Minibinder variants against bacterial phosphoglycerate kinase

The target was a bacterial phosphoglycerate kinase.

Target sequence: MELKLITEVDDLRGKYVIVRASFNVPLVEGRVRNDFRLKRALPTLKFLQDNGAKTIVISHIGREPEETLMPVYEELKNALPMKWGGKITDEAFVDIRNNLQEGEIVVCENLRQDEREEANDPVLAEIIANFGDLYVNDAFAEAHREHTSTLGVAKLLPAYAGITLSEEVEHLAKMMSPKSPSILLLGGAKFETKMPLVEKYLELYDHVFIGGALTHDILKARGLEIGKSLVSDVSLVEAPFLWSEKVLVPIDVVVEGKNGEETKPADSVLPEDIIYDLGYETIMMLKPYIEKAETILWNGPFGNYEKGFEEGTEAVAELVAGASGFSVIGGGDTVAAVNKLNLADKFGFMSIGGGSMLTLLEYGSTPALEVLRR

Starting minibinder: PSVTLRHAEKTSDGNYYFELFDEDVDDYYYARYSPRKGKVIAWYGPDDDDDEIKARAQQAYEELQ

Co-folded model of the target and the binder:
Amino acid sequence: MELKLITEVDDLRGKYVIVRASFNVPLVEGRVRNDFRLKRALPTLKFLQDNGAKTIVISHIGREPEETLMPVYEELKNALPMKWGGKITDEAFVDIRNNLQEGEIVVCENLRQDEREEANDPVLAEIIANFGDLYVNDAFAEAHREHTSTLGVAKLLPAYAGITLSEEVEHLAKMMSPKSPSILLLGGAKFETKMPLVEKYLELYDHVFIGGALTHDILKARGLEIGKSLVSDVSLVEAPFLWSEKVLVPIDVVVEGKNGEETKPADSVLPEDIIYDLGYETIMMLKPYIEKAETILWNGPFGNYEKGFEEGTEAVAELVAGASGFSVIGGGDTVAAVNKLNLADKFGFMSIGGGSMLTLLEYGSTPALEVLRR
Amino acid sequence: PSVTLRHAEKTSDGNYYFELFDEDVDDYYYARYSPRKGKVIAWYGPDDDDDEIKARAQQAYEELQ
């Protein structure tokens, strides 16, 4: 997917640029708690400021209309000069907007204080669009939403991708046309959300490894005992991929059983066991596939992180970090494991898009991204 | 469980801050819970599971008691 990039626009000086940023971060006692997503907004904002744009930032925070972006503004103003604009729909905003100087940034109040935001309301879209000459979407985490700020406004202005959003989309797009040999490493808990990825990526990739709690559903469908292990609300017995030669599954597992924790063959699970992680033989089985791969896509953990079973995921992270292929990883627990091991520099790209990553991989695009396409 | 507790913290105002992981979408929810009000008073994350987030945060509080 090729996007229109804000960095390719030649004449930004004095132009009003509306930027959809990703500012949905937790607040505790009126302060930003986890600011890692906020730092990713800075490259686009700094680019616009350096090029003399008059930048109007829109975003949302939280679920309640009383939630405010003021603490986010207070955090960000220390990194980059900016002003507080209040509600973009207030009469007072007109003067604030009209008095912006070249290179200035104004941050607007939480758009979800207005119910029209989530409704993709055309009246709100027109109000916002009338303040700007150009639109930039830099909010990849929201790029799967059809809201006023992510879609409606973008349809009314010349629309561009921001720096952070374009990086996410460009790297994930490469995973949809992988260089062979290719492997998808898929973990997590539920087949309801992952089954469409398995089906699509068996057509695109040479191999798909299905791990994590997804293993339980595969083993059960193959007629094996899984003990007290969690299962999804789907039946895989008739799934075409169940016996595909391209599907790799754990050959051994770590269980908590009657006599405590032990590693055993996947076909030796007892009725009292609970499967919590990959075994060592599974790591050894994966090794040649990962080492030979030119493309590695990984989403989701392989063990029960809540119960402290992190070793299988960490072992796979070491294998991927040591491989020469281009790797893209996503999922909060997967990324956390890589960071814990100080392996981030060994990976091609680490996505922080959450659900938006999975949506893009499944559907190939979204309406909000199509508006940004060349 | 599809939404699992990853971090819990009692804050100086007597409320709780929870980091909750949704295995279905591979993403975090963040909740603030008030024991005094007996409810979630703020939450952040994916849009689609408000009732599930509130229920899991209530359960997380009860588990810590």
């Amino acid at each position: 997917m090729e996007l229109k990039l804000i960095t390719e626009v030649d004449d930004l000086r004095g132009k009003y640029v509306i930027v959809r940023a990703s500012f949905n971060v937790p607040l505790v006692e009126g302060r930003v708690r986890n600011d890692f997503r906020l730092k990713r907004a800075l490259p686009t904002l700094k680019f616009l400021q350096d090029n003399g744009a008059k930048t109007i930032v829109i975003s949302h925070i939280g679920r309640e209309p009383e939630e405010t972006l003021m603490p986010v503004y207070e955090e960000l103003k220390n990194a980059l000069p900016m002003k507080w604009g209040g509600k973009i729909t207030d009469e007072a905003f007109v003067d604030i907007r009209n008095n912006l100087q070249e290179g200035e940034i104004v941050v607007c109040e939480n758009l979800r204080q207005d119910e029209r935001e989530e409704a993709n309301d055309p009246v709100l879209a027109e109000i916002i669009a009338n303040f700007g000459d150009l639109y930039v979407n830099d909010a990849f985490a929201e790029a799967h939403r059809e809201h006023t700020s992510t879609l409606g406004v973008a349809k009314l202005l010349p629309a561009y991708a921001g720096i952070t959003l374009s990086e996410e989309v460009e790297h994930l797009a490469k995973m949809m046309s992988p260089k062979s040999p290719s492997i998808l490493l898929l973990g997590g808990a539920k087949f309801e959300t992952k089954m469409p990825l398995v089906e699509k990526y068996l057509e695109l990739y040479d191999h798909v490894f299905i791990g994590g709690a997804l293993t339980h559903d595969i083993l059960k469908a193959r007629g094996l005992e899984i003990g007290k292990s969690l299962v999804s609300d789907v039946s895989l017995v008739e799934a075409p991929f169940l016996w595909s030669e391209k599907v790799l599954v754990p050959i051994d597992v770590v269980v908590e059983g009657k006599n405590g924790e032990e590693t055993k063959p996947a076909d030796s699970v007892l009725p009292e066991d609970i499967i919590y992680d990959l075994g060592y033989e599974t790591i050894m089985m994966l090794k040649p596939y990962i080492e030979k791969a030119e493309t590695i896509l990984w989403n989701g953990p392989f063990g029960n992180y809540e119960k402290g079973f992190e070793e299988g995921t960490e072992a796979v992270a070491e294998l991927v970090a040591g491989a020469s292929g281009f790797s893209v990883i996503g999922g909060g627990d997967t990324v956390a494991a890589v960071n814990k091991l100080n392996l981030a520099d060994k990976f091609g790209f680490m996505s922080i898009g959450g659900g938006s990553m999975l949506t893009l991989l499944e559907y190939g695009s979204t309406p909000a991204l199509e508006v940004l396409r060349r | 469980p599809s939404v699992t507790l990853r971090h819990a913290e009692k804050t100086s105002d007597g409320n709780y801050y929870f980091e909750l992981f949704d295995e279905d979408v591979d993403d975090y929810y963040y909740a603030r819970y008030s024991p005094r009000k007996g409810k979630v008073i703020a939450w952040y994350g994916p849009d689609d599971d408000d009732d599930e987030i509130k229920a899991r945060a209530q359960q997380a509080y009860e588990e810590l008691q």

All structures and binding effects described here were computed, and none was measured.

1. The first round made the replacement Y30T, which was predicted to destabilize the complex severely. Binder Y30, on the third strand, lay against target P26, and threonine still reached that proline. Elsewhere, target R33 lost its salt bridge to binder E9 and met binder H7 and E19 instead. An aromatic ring can cover a proline far more fully than threonine can, so poorer packing was a plausible cause. The starting sequence remained the best design so far.

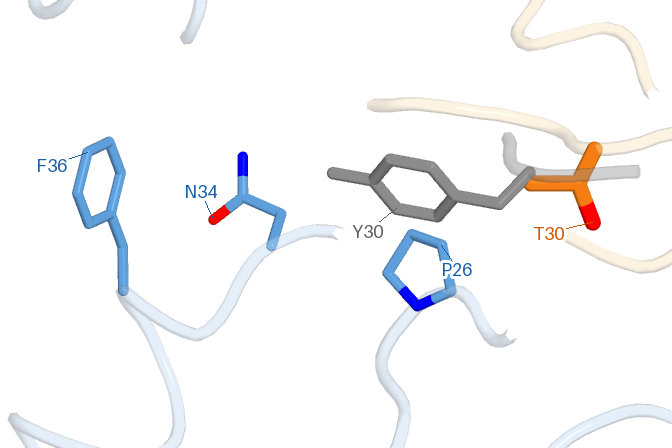
Y30T near target P26, N34 and F36, with the old side chain in gray, the new one in orange and the target's residues in blue. The close-ups each come from a single predicted structure, whose polar contacts are dashed; the description keeps to bonds found in a majority of the models.

2. With R56A, predicted affinity stayed about the same. Binder R56, on the helix, had formed a salt bridge with target E306, whereas alanine made no lasting contact with the target. The ion pair apparently contributed little, as can happen when water competes for both charges. The replacement was not kept.

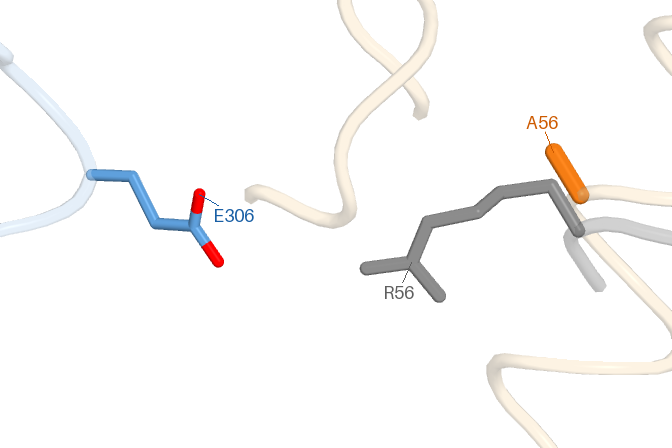
R56A shown with target E306.

3. The pair S12Q+Y44V was disfavored by the calculation. Binder Y44, on the fourth strand, had rested against target V25, P26, L27, I61, G62 and E67, hydrogen-bonding to E67 and the backbone of L27. Valine reached only target N24, V25 and P26. In a binder loop, Q12 kept the backbone hydrogen bond to target E29 but lost the one made by the serine side chain. Valine was probably too short to span the target's loops, although the effects of the two replacements could not be separated. Both were dropped.

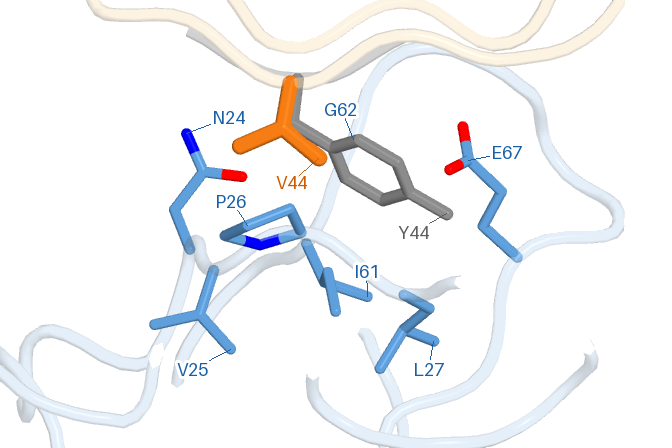
Y44V among target N24, V25, P26, L27, I61, G62 and E67.

4. D48E left the predicted stability of the complex essentially unchanged. Binder D48, in the loop after the fourth strand, had paired with target R145. The longer glutamate preserved that salt bridge and added a hydrogen bond to target H144, while hydrogen bonds from binder D24 to target T193 and from binder Y28 to target D333 disappeared. The gain and the losses may have offset each other, and the starting design stayed in place.

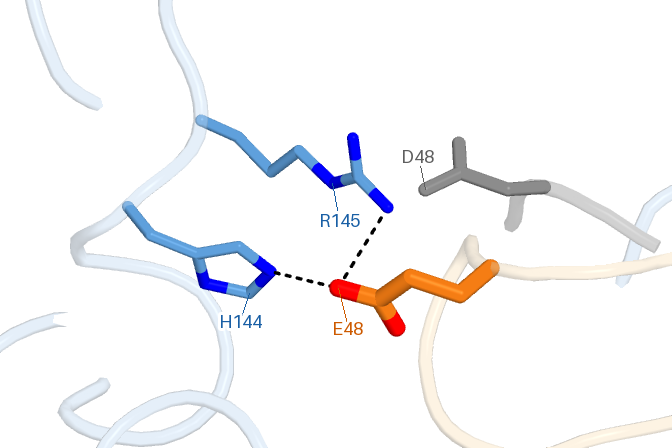
D48E beside target H144 and R145.

5. This round combined F21L+E23K+Y44K, and predicted affinity fell sharply. Beforehand, binder F21 on the second strand had touched target D333, binder E23 in the following loop had touched target A189, and binder Y44 had spanned the target loops carrying P26 and I61. The variant could not be placed reliably on the target, so its contacts were unknown. A flexible, charged lysine seemed a poor substitute for the tyrosine ring, but any of the replacements could have contributed. None was carried forward.

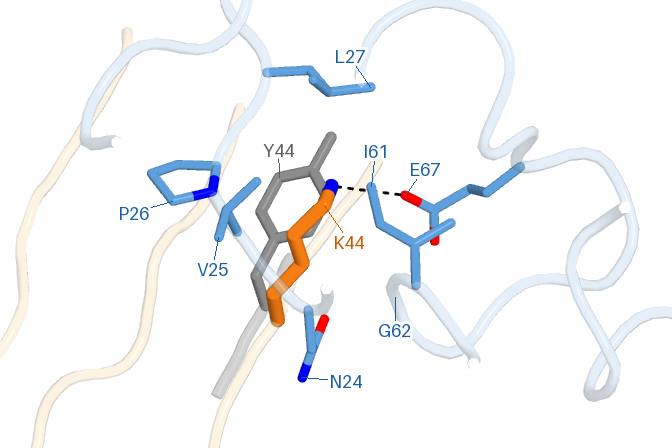
Y44K with target N24, V25, P26, L27, I61, G62 and E67.

6. R32I+A42R was predicted to stabilize the complex. Binder R32, on the third strand, had leaned on target V28, while isoleucine only grazed target L27 and V28. On the fourth strand, binder A42 had scarcely reached target E67, and arginine formed a salt bridge with it. Binder D24 also traded a hydrogen bond with target T193 for one with the backbone of target K190. Either the new ion pair or the removal of a charge beside nonpolar residues could have explained the gain. The variant became the best design so far.

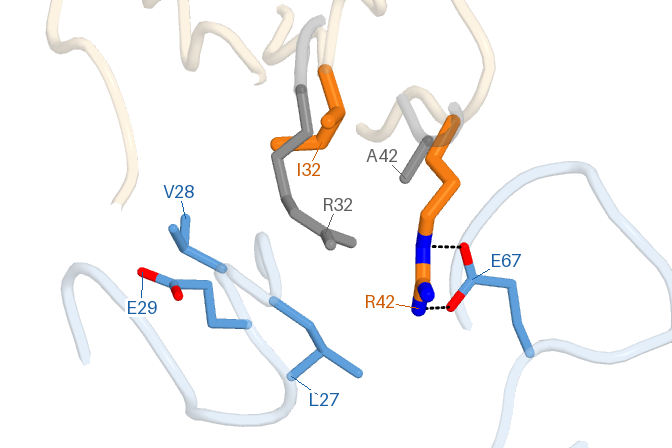
R32I+A42R near target L27, V28, E29 and E67.

7. The reversal R42A made no appreciable difference to predicted affinity. The salt bridge to target E67 vanished, leaving alanine in marginal contact, and binder D13 regained its contact with target E29. Because this variant differed from the start only by R32I, it pointed to the isoleucine as the source of the preceding gain, perhaps because a nonpolar side chain better suited target L27 and V28. The best design so far still carried both I32 and R42.

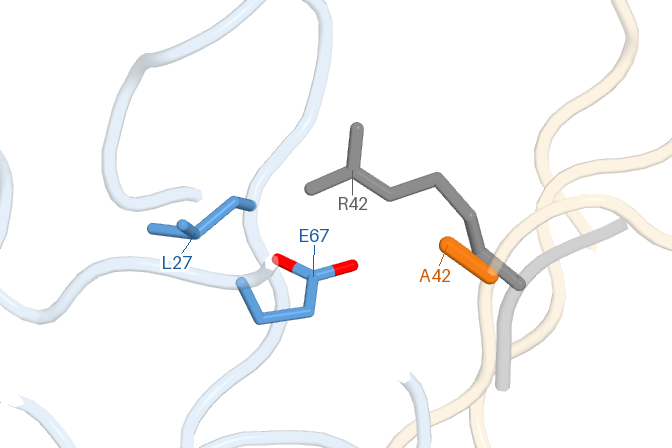
R42A alongside target L27 and E67.

8. When the same reversal came as part of R42A+W43I+D48G, predicted affinity rose. Binder W43, on the fourth strand, had contacted target R63 and E64, and isoleucine retained only R63. Binder G48 gave up the salt bridge to target R145 and merely brushed target R63, while binder A42 again lost the pairing with target E67. Binder D50 now lay against target R63 in place of binder D47. Since R42A alone had been neutral, the benefit probably came from W43I, D48G or both, possibly by letting this segment settle more comfortably around target R63. All three replacements were carried forward.

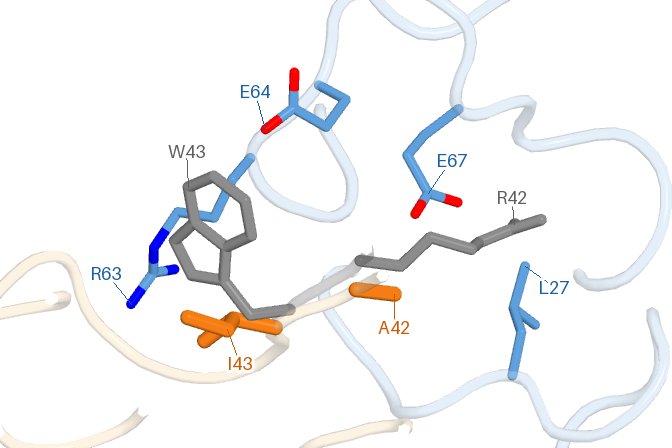
W43I+R42A with target L27, R63, E64 and E67.

9. P1M was neither favored nor disfavored by the calculation. The binder's N-terminal proline had only skimmed target L230, and methionine found no consistent partner. Binder D47 also lost its salt bridge to target R63, at no evident net cost. The chain end seemed too peripheral for a longer hydrophobic side chain to help, and proline was retained.

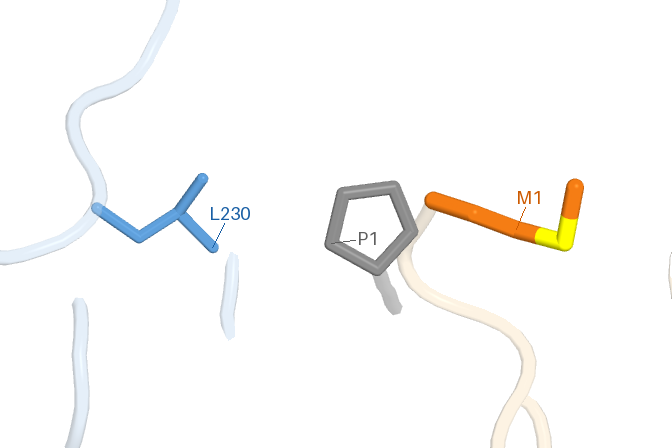
P1M shown with target L230.

10. After H7D+F21Q, the modelled complex was about as stable as before. Binder H7, on the first strand, had made only faint contact with target R33, and aspartate had no steady partner. Binder F21 had covered target G332 and D333, whereas glutamine touched only D333. That target aspartate gained packing from binder R6 and a hydrogen bond to its backbone from binder D26, while binder V25 met target L358. These additions may have made up for the missing ring. Neither replacement was adopted.

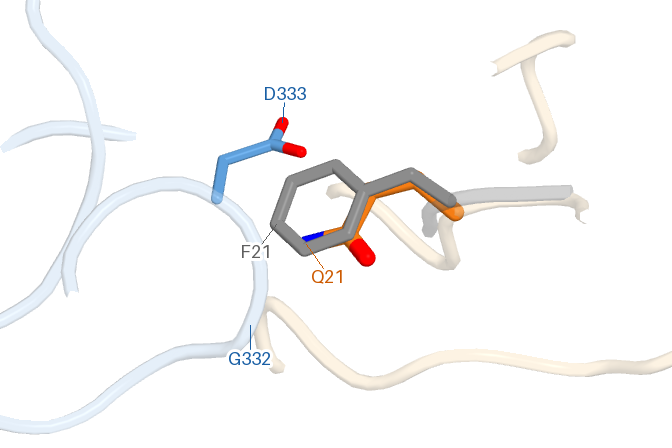
F21Q beside target G332 and D333.

11. With F21Y, predicted affinity held level. Tyrosine lay against target G332 and D333 just as phenylalanine had, and its hydroxyl gained no hydrogen bond to the target. Farther away, binder Y17 lost contact with target P26. Together with the previous round, this suggested that binder position 21 tolerated added polarity without profiting from it. The best design so far kept F21.

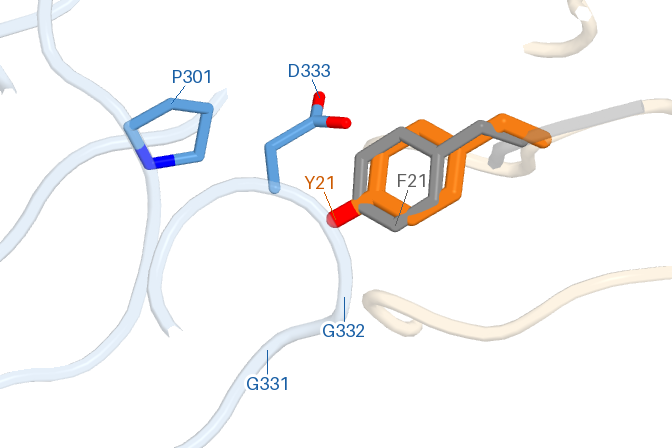
F21Y near target P301, G331, G332 and D333.

12. The combination D13K+D27S was strongly disfavored by the calculation. Binder D13, in a loop, had sat close to the like-charged target E29. Binder D27, on the third strand, had formed a salt bridge with target R37 and rested on target G354. No dependable binding geometry emerged for the variant. On charge alone, lysine should have suited target E29, which cast suspicion on the loss of the acid at binder position 27, but neither replacement was tested alone. Both were discarded.

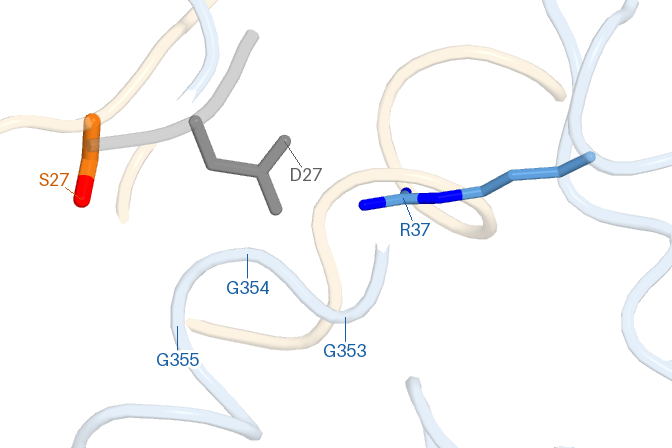
D27S, superimposed on the earlier design's pose, with target R37, G353, G354 and G355.

13. R6L+Y44F brought a steep fall in predicted affinity. Binder R6, on the first strand, had made a salt bridge with target D333, and binder Y44 had hydrogen-bonded to target E67 from its seat among the target's loops. The variant's position on the target was too uncertain for new contacts to be read. Leucine lacks the charge and phenylalanine the hydroxyl for those interactions, so losing either or both may have been responsible. The best design so far was unchanged.

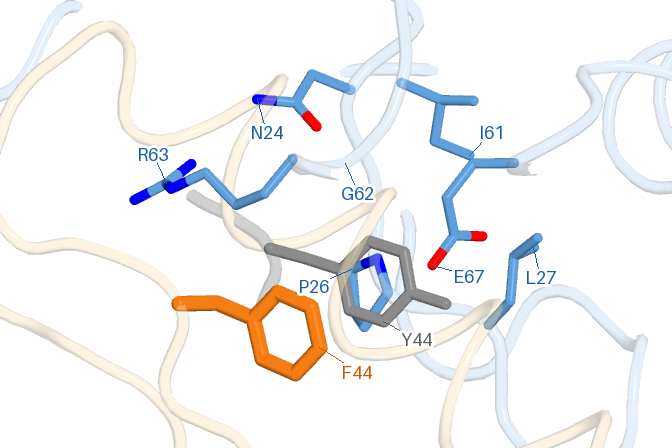
Y44F, overlaid on the earlier design's pose, with target N24, P26, L27, I61, G62, R63 and E67.

14. The single replacement Y29V was favored by the calculation. At this position on the binder's third strand, tyrosine and valine alike made only glancing contact with target R63, so the local contacts did not explain the result. Elsewhere, binder L5 came against target E306, and binder E23 gained contact with target K190 and a hydrogen bond to the backbone of target A189. Binder D26 lost interactions with target G331 and G332. Valine suits β-strands and may have subtly adjusted how the sheet met the target. This variant became the best design so far.

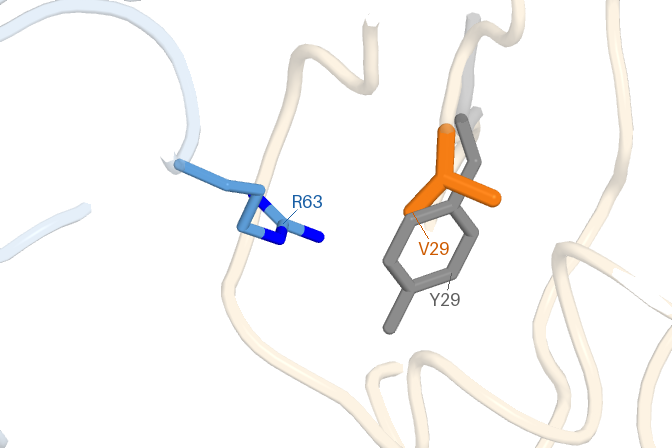
Y29V shown with target R63.

15. D27E had little net effect on predicted affinity. Glutamate stayed against target G354 and hydrogen-bonded to the backbone of target G355, but the salt bridge to target R37 was gone. Nearby, binder E23, V25 and D26 lost hydrogen bonds to the target, while binder D24 and the more distant D13 gained them. The pairing with target R37 therefore appeared dispensable, at least when an acidic side chain remained and found another partner. The replacement was not kept.

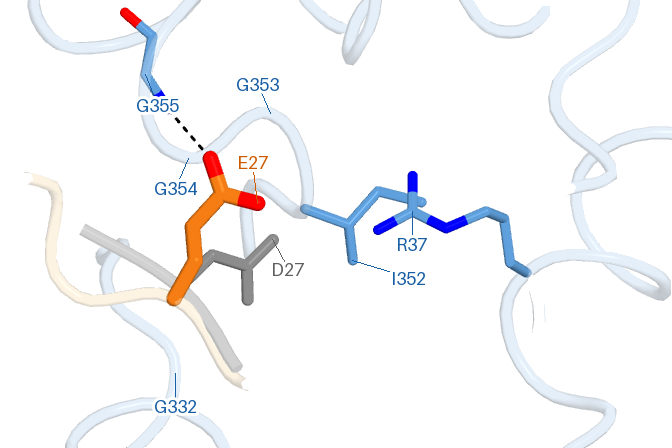
D27E among target R37, G332, I352, G353, G354 and G355.

The best design overall was the variant from round 14. It differed from the start by Y29V+R32I+W43I+D48G, was predicted to form a far more stable complex, and had a confidently modelled interface.

Final sequence: PSVTLRHAEKTSDGNYYFELFDEDVDDYVYAIYSPRKGKVIAIYGPDGDDDEIKARAQQAYEELQ

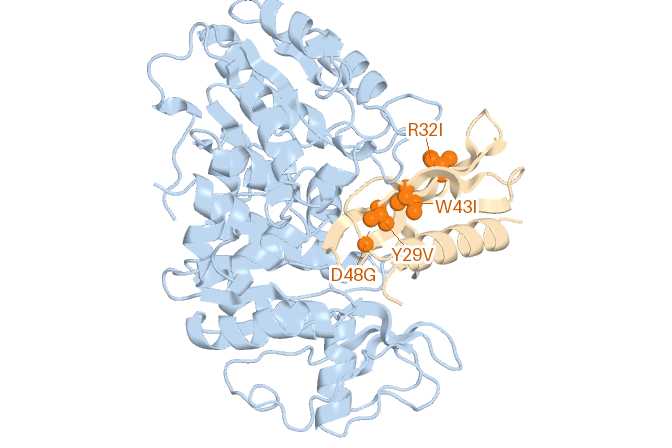
The whole final complex, with the target in pale blue, the binder in pale orange and the side chains that differ from the start as orange spheres.

For this target, the predictions favored aromatic side chains against the loop around target P26. The clearest case was binder Y30, where threonine alone was very costly. Binder Y44 linked that loop to target I61, G62 and E67 through its ring and hydroxyl. Every variant lacking it fared worse, although each also carried other replacements.

The rest of the modelled interface was largely polar. Binder residues 23 to 28 ran along target A189, K190 and the glycine-rich segments around G332 and G355, partly through backbone hydrogen bonds, and either acid served at binder position 27. Binder R6 paired with target D333, and binder D47 and D50 with target R63. The calculation argued against R6L+Y44F and D13K+D27S, so a basic residue at binder position 6 and an acidic one at 27 were the cautious choices.

The predicted gains came from smaller, uncharged residues bordering these contacts: valine at binder position 29, isoleucine at 32, and isoleucine at 43 together with glycine at 48. Binder positions 1 and 21 allowed some variation, and salt bridges from binder positions 42 and 56 added little. Overall, the predictions favored keeping binder Y30, Y44 and the charges at 6 and 27, using compact side chains at the margins, and avoiding reliance on extra ion pairs there.